The target is the UPF0235 protein DRN85_06960, or possibly one domain of it: MKVIRVRVASNARRDEVLNDGDEFRVYVRAPAVGGKANGAVVKLLAEFFDVRRSGVRIIRGVHSRDKVIEVDA

The starting binder is a nanobody: QVQLQESGGGLVQPGGSLRLSCAASGFTSDNYSLSWVRQAPGEGREWVSSINVDTGTLYYADSVKGRFTIARDNVKNTLYLLMDSLKSDDTAVYYCARARSPIRIESWGQGTQVTVSS

Structure prediction before any mutation:
């Protein structure tokens, strides 16, 4: 179980992840509407940590670019 | 049989640039990442950058952000690390690696030495 801080940029030209310890900057092509950006963020972090999507949960900041996310890592 | 062979290392001055290459072959599955990992003398291995070969997603350690660029030539199946603004702290053996994810390395090559010294 790990807790990370994530800053999200939606509508990016490409999907990209920058990592510094427990802090992540996540760029997603998905727009910031209808939960699409949040879905893309969860997918990219699940790939980064090699966990199932259900192992990545936004616990704060669902509607904010700054999120706190729990990971089953 | 996975085969990874790095090249392009050398001696450069601070502020200089290098391009590392990795010939990667023998992969039998999709959904993997190719990574650059480095190890300075007496240190543990430090992850540098990865690319997911299926999605093209780029991953960087913050310590190399803005200075290093990972790229892949899908036709030649060659991985590159373009290193600019090199610092003495970048001195290490650089390994190309196959990974399940950016932080789960499964295999790596022989390494190529990068030395940044004035």
């Amino acid at each position: 179980m790990k807790v990370i801080r994530v800053r999200v940029a939606s509508n990016a030209r490409r999907d990209e992840v920058l990592n510094d310890g427990d802090e992540f900057r996540v760029y997603v092509r998905a727009p910031a509407v209808g939960g699409k950006a949040n879905g893309a963020v969860v997918k990219l972090l699940a790939e980064f940590f090699d966990v199932r999507r259900s192992g990545v949960r936004i616990i704060r900041g669902v509607h904010s670019r700054d999120k706190v996310i729990e990971v089953d890592a | 049989q996975v085969q990874l062979q790095e090249s392009g290392g050398g001696l450069v001055q601070p502020g200089g640039s290098l391009r590392l290459s990795c010939a990667a072959s023998g992969f039998t599955s999709d959904n993997y990442s190719l990574s650059w990992v480095r190890q300075a003398p007496g240190e543990g291995r430090e992850w540098v950058s990865s690319i997911n070969v299926d999605t093209g997603t780029l991953y960087y350690a913050d310590s190399v952000k803005g200075r290093f660029t990972i790229a892949r030539d899908n036709v030649k199946n060659t991985l590159y690390l373009l290193m600019d603004s090199l610092k003495s702290d970048d001195t290490a053996v650089y390994y190309c690696a196959r990974a399940r994810s950016p932080i789960r390395i499964e295999s790596w090559g022989q390494g190529t030495q990068v030395t940044v010294s004035s």

The site combines a loop and strand of the target (Arg14 to Asp20) with a helical patch (Leu44, Glu47, Phe48 and Phe49) and the adjacent Asp50. Both chains are numbered sequentially, without an antibody numbering scheme. All structures and binding outcomes here are computed predictions, not measurements.

## Round 1: Asp54→Lys

The binder's Asp54, in CDR2, has no stable contact with the target. Reversing its charge leaves the prediction about level, although the lysine variant cannot be placed reliably on the target. The starting design remains the current lead.

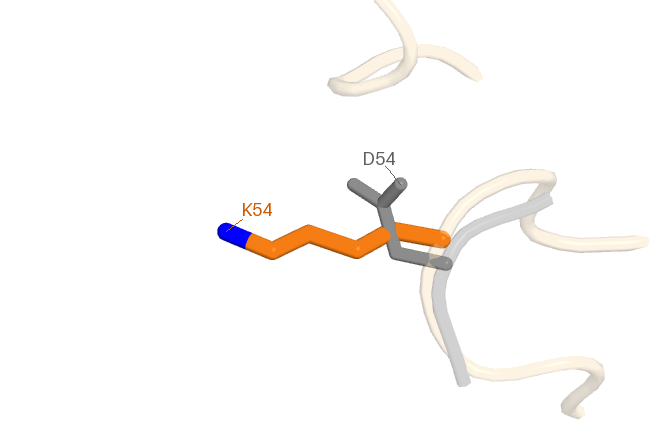
Asp54→Lys, with the old side chain gray and the new one orange; target residues, blue in close-ups, are too distant to appear here. Dashes in these pictures mark polar contacts in a single prediction; a bond that most other predictions lack is treated as absent in the text.

## Round 2: Asn52→Gln

Asn52, also in CDR2, just grazes the target's Glu47. Lengthening it to glutamine is predicted to destabilize the complex, so asparagine stays. No dependable pose emerges; perhaps the extra methylene puts the amide where it fits poorly.

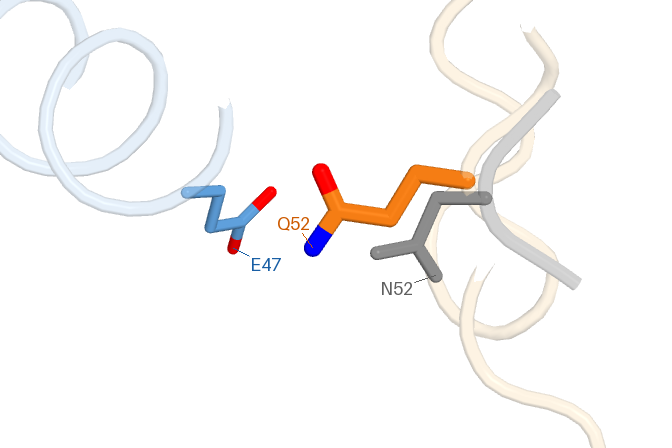
Asn52→Gln, overlaid on the earlier pose beside target Glu47.

## Round 3: Leu58→Phe and Tyr59→Phe

In CDR2, Leu58 rests against target Arg14 and makes backbone hydrogen bonds with Asp15 and Val17. Its neighbor Tyr59 touches target Val17 and Phe48 and hydrogen-bonds to Glu47. The double substitution comes out ahead in the prediction and becomes the current lead.

Phe58 keeps the Arg14 and Val17 contacts but loses the Asp15 bond. Phe59, lacking a hydroxyl, lies against Val17, Glu47 and Phe48, while binder Thr55 and Thr57 take up hydrogen bonding to Glu47. This round alone cannot say which substitution helps.

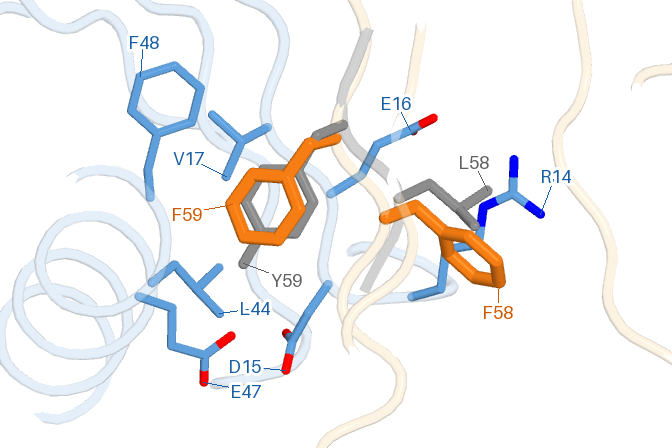
Leu58→Phe and Tyr59→Phe with target Arg14 to Val17, Leu44, Glu47 and Phe48.

## Round 4: Phe58→Leu

Binder Phe58, which contacts target Arg14 and Val17, returns to leucine. This is predicted to stabilize the complex and is carried forward. The backbone bond to target Asp15 reappears, suggesting that leucine lets the backbones pair more easily. Tyr59→Phe is now the only difference from the start, so it accounts for the net gain.

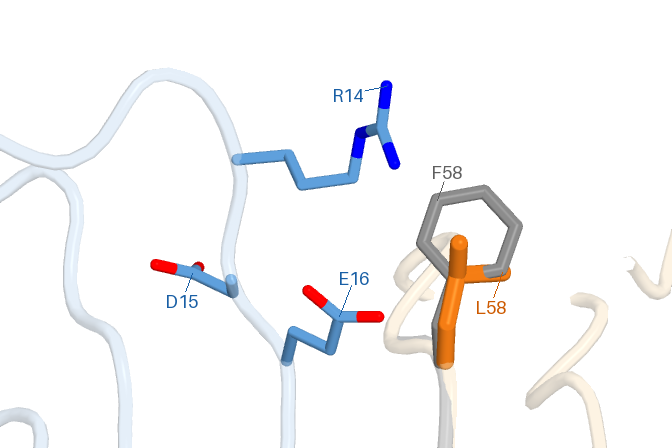
Phe58→Leu beside target Arg14, Asp15 and Glu16.

## Round 5: Ser33→Ile and Ile103→Leu

Ser33 in CDR1 has no consistent target partner, while Ile103 in CDR3 sits on target Phe48 and Phe49. The pair comes out ahead in the prediction, and both join the current lead.

Ile33 brushes target Glu47, and Leu103 touches only Phe48. Binder Thr55 and Thr57 lose their hydrogen bonds to Glu47, Asn52 settles against it, and Thr57 meets target Asp15. These mixed changes give no clear explanation, and neither substitution can be credited alone.

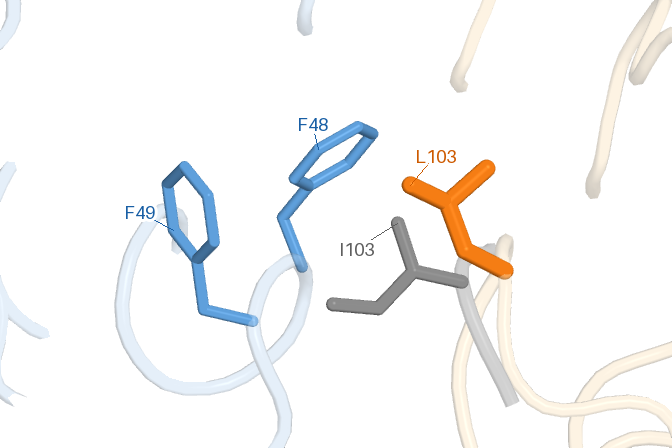
Ile103→Leu with target Phe48 and Phe49.

## Round 6: Thr57→Asp and Phe59→Tyr

In CDR2, Thr57 touches target Asp15 and Leu44, and Phe59 touches Val17, Glu47 and Phe48. The variant falls far behind in the prediction and is dropped, with no reliable pose. Tyrosine was compatible with a pose at the start, so suspicion leans toward Asp57, whose charge may repel target Asp15 and Glu47, though both substitutions could contribute.

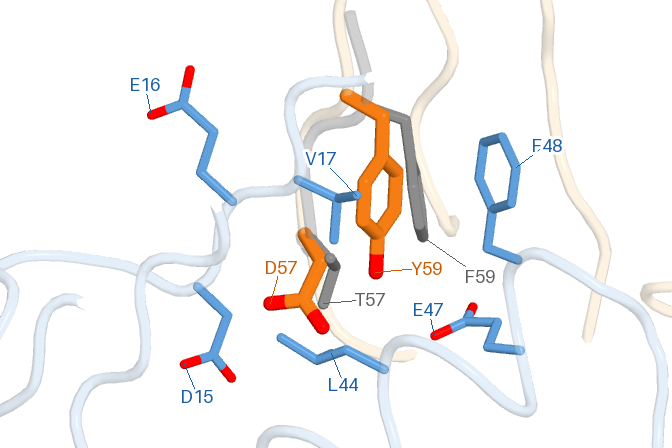
Thr57→Asp and Phe59→Tyr, overlaid on the earlier pose with target Asp15 to Val17, Leu44, Glu47 and Phe48.

## Round 7: Ser29→Phe

Ser29 in CDR1 makes no lasting contact with the target. Phenylalanine here is predicted to destabilize the complex and is not kept. It finds no target partner either, so the contacts leave this result unexplained.

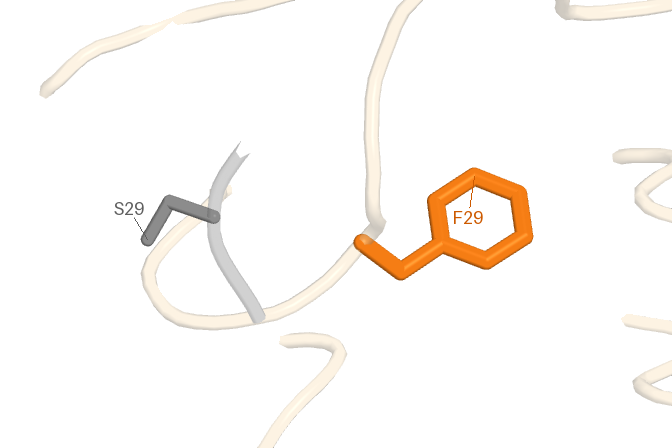
Ser29→Phe, with the old binder overlaid on the new pose and no target residue in range.

## Round 8: Arg104→Lys

Arg104 in CDR3 forms a salt bridge with target Asp50. With lysine, the prediction is essentially unchanged, and the current lead retains arginine. Lys104 preserves the bridge and adds a hydrogen bond to the backbone of target Phe49, suggesting that either positive side chain can serve.

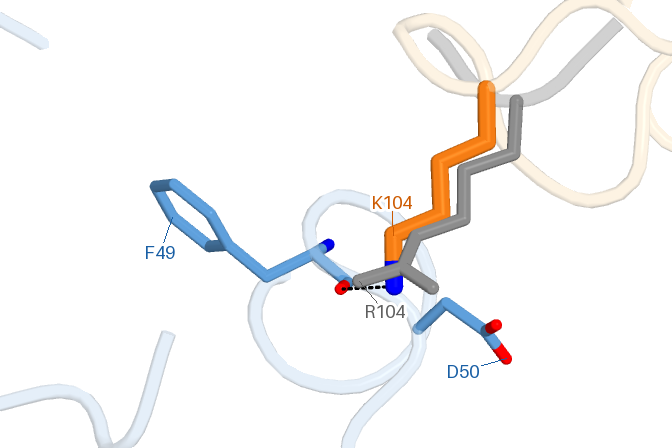
Arg104→Lys next to target Phe49 and Asp50.

## Round 9: Ala99→Gly

Ala99 lies in CDR3, without a steady hold on the target. Removing its methyl group is predicted to stabilize the complex, giving a new current lead.

Gly99 has no regular target contact either, but binder Leu103 now reaches target Phe49. Binder Thr57 regains its hydrogen bond to target Glu47, while Asn52 and Phe59 stop packing against that glutamate. Glycine's backbone freedom may let the loop settle more comfortably.

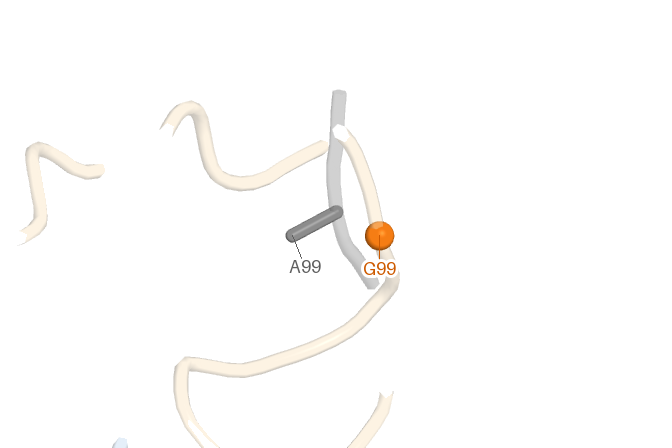
Ala99→Gly, with no target residue near enough to show.

## Round 10: Ser101→Tyr and Pro102→Trp

In CDR3, Ser101 hydrogen-bonds to the backbone of target Phe48 and touches Asp50, while Pro102 leans on Phe48. Two aromatic replacements are predicted to destabilize the complex severely, and neither is retained. The binder's placement becomes uncertain, plausibly because the large rings crowd a closely fitted loop.

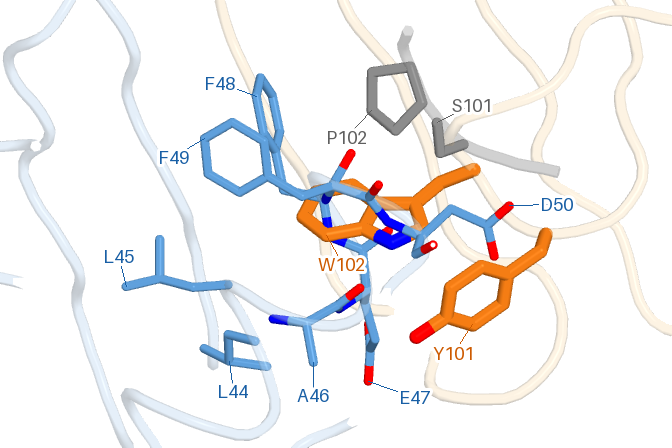
Ser101→Tyr and Pro102→Trp, overlaid on the earlier pose with target Leu44 through Asp50.

## Round 11: Thr55→Arg and Pro102→Ile

Thr55 in CDR2 only skims target Glu47, and Pro102 in CDR3 contacts Phe48. This combination comes out far behind in the prediction and is set aside. There is no trustworthy pose to inspect. Losing proline's backbone constraint may reshape CDR3, but the long, charged arginine could also be responsible.

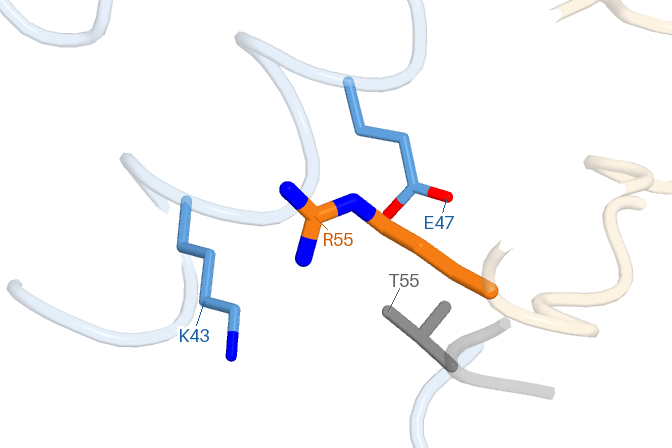
Thr55→Arg near target Lys43 and Glu47.

## Round 12: Arg100→Tyr

Like Arg104, CDR3's Arg100 forms a salt bridge with target Asp50. Tyrosine is predicted to destabilize the complex greatly, so arginine stays. Tyr100 has no persistent target contact. Binder Thr57 also loses its bond to target Glu47, as Asn52 and Phe59 move against that residue. The missing charge pair is the likeliest cause.

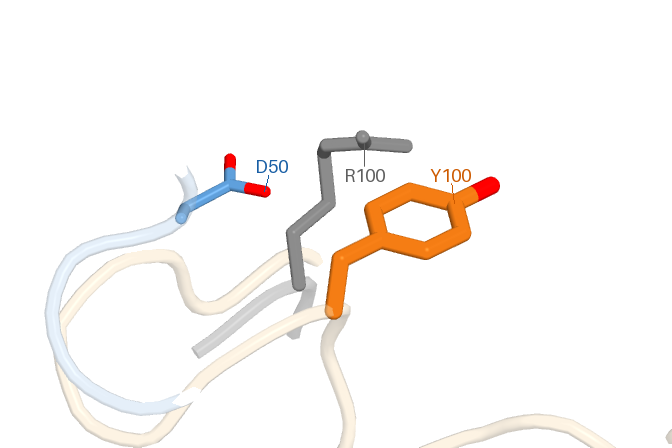
Arg100→Tyr with target Asp50.

## Round 13: Thr55→His and Pro102→Phe

Binder Thr55, at the fringe of target Glu47, and Pro102, against Phe48, both receive aromatic rings. The prediction puts the variant far behind the current lead, which stands. No convincing pose is found. Proline's shape may matter more than added hydrophobic surface, although histidine's effect cannot be separated out.

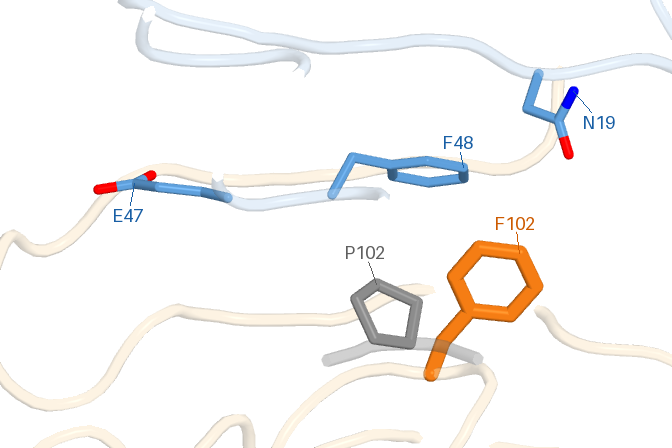
Pro102→Phe with target Asn19, Glu47 and Phe48.

## Round 14: Leu58→Phe and Arg100→Pro

Binder Leu58 contacts target Arg14, Asp15 and Val17, while Arg100 pairs with Asp50. Together the substitutions come out behind in the prediction and are discarded.

Phe58 keeps both backbone bonds this time and also touches target Glu16. Pro100 still meets Asp50 but cannot form a salt bridge, and binder Ser101 loses its bond to target Phe48. Those losses probably matter, though phenylalanine at 58 also trailed leucine earlier.

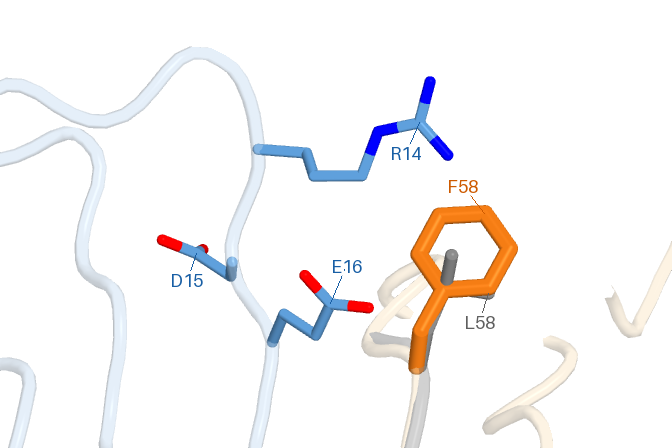
Leu58→Phe alongside target Arg14, Asp15 and Glu16.

## Round 15: Ser101→Leu

Binder Ser101, which bonds to the backbone of target Phe48 and touches Asp50, now changes alone. Leucine is predicted to destabilize the complex sharply and is rejected. The variant has no well-defined pose. Leucine is bulkier and lacks a hydroxyl, so this result, like round 10, fits a need for a small polar residue here.

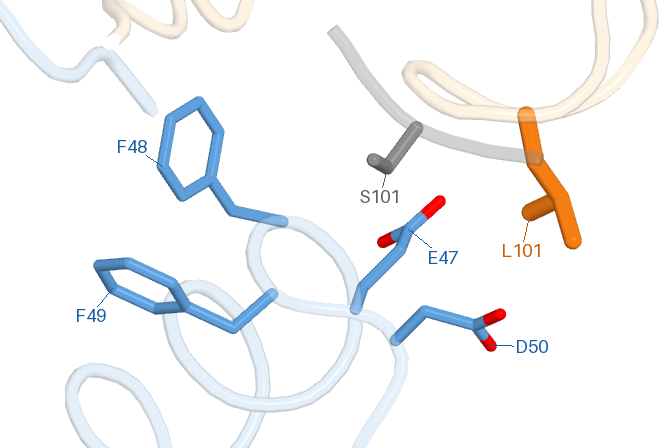
Ser101→Leu with target Glu47, Phe48, Phe49 and Asp50.

## Round 16: Phe59→Trp and Pro102→Val

Binder Phe59 sits against target Val17 and Phe48, and Pro102 also touches Phe48. The variant lands far behind in the prediction, leaving the current lead in place. It cannot be positioned with confidence. Tryptophan may be too large, valine may alter the CDR3 turn, or both.

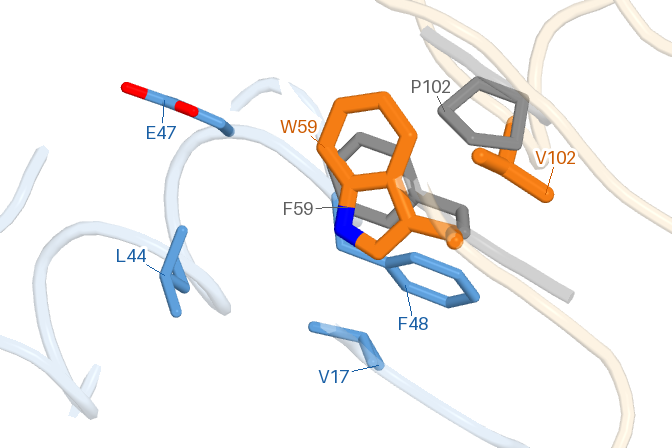
Phe59→Trp and Pro102→Val with target Val17, Leu44, Glu47 and Phe48.

## The final design

The best design overall comes from round 9: QVQLQESGGGLVQPGGSLRLSCAASGFTSDNYILSWVRQAPGEGREWVSSINVDTGTLFYADSVKGRFTIARDNVKNTLYLLMDSLKSDDTAVYYCARGRSPLRIESWGQGTQVTVSS

It carries Ser33→Ile, Tyr59→Phe, Ala99→Gly and Ile103→Leu. It comes out far ahead of the start in the prediction, with a confidently modelled interface.

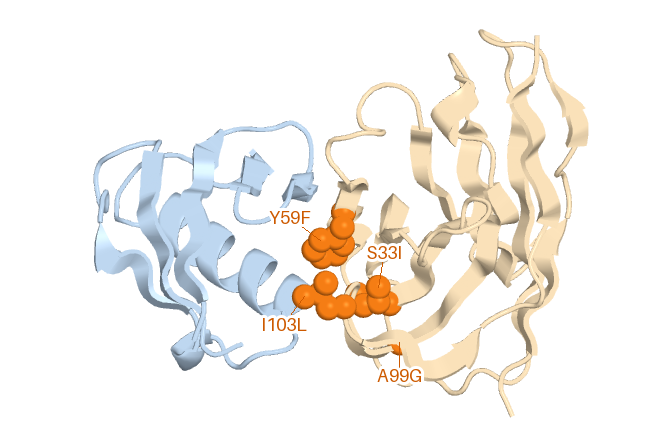
The final complex, with the target pale blue, the binder pale orange and the side chains that differ from the start as orange spheres.

## What this target wants

The predictions favor a binder that pairs its backbone with target Asp15, Val17 and Asn19, here through Leu58, Tyr60 and Asp62. They also favor a hydrophobic cluster around target Phe48, supplied by binder Trp47, Phe59, Pro102 and Leu103. Leucine is preferred to phenylalanine at binder position 58, and phenylalanine to tyrosine at 59.

Around that cluster, the favored design offers polar partners. Binder Asn52 and Thr57 hydrogen-bond to target Glu47, and the small Ser101 reaches the backbone of Phe48. Positive side chains meet target Asp50: arginine at binder position 100, and arginine or lysine at 104. Glycine at 99 appears to help indirectly.

The predictions argue against removing the binder's charge at 100, enlarging Ser101 or Asn52, and placing phenylalanine at 29. Aspartate at 57 and replacements for Pro102 also look risky, although these were only tried alongside other substitutions.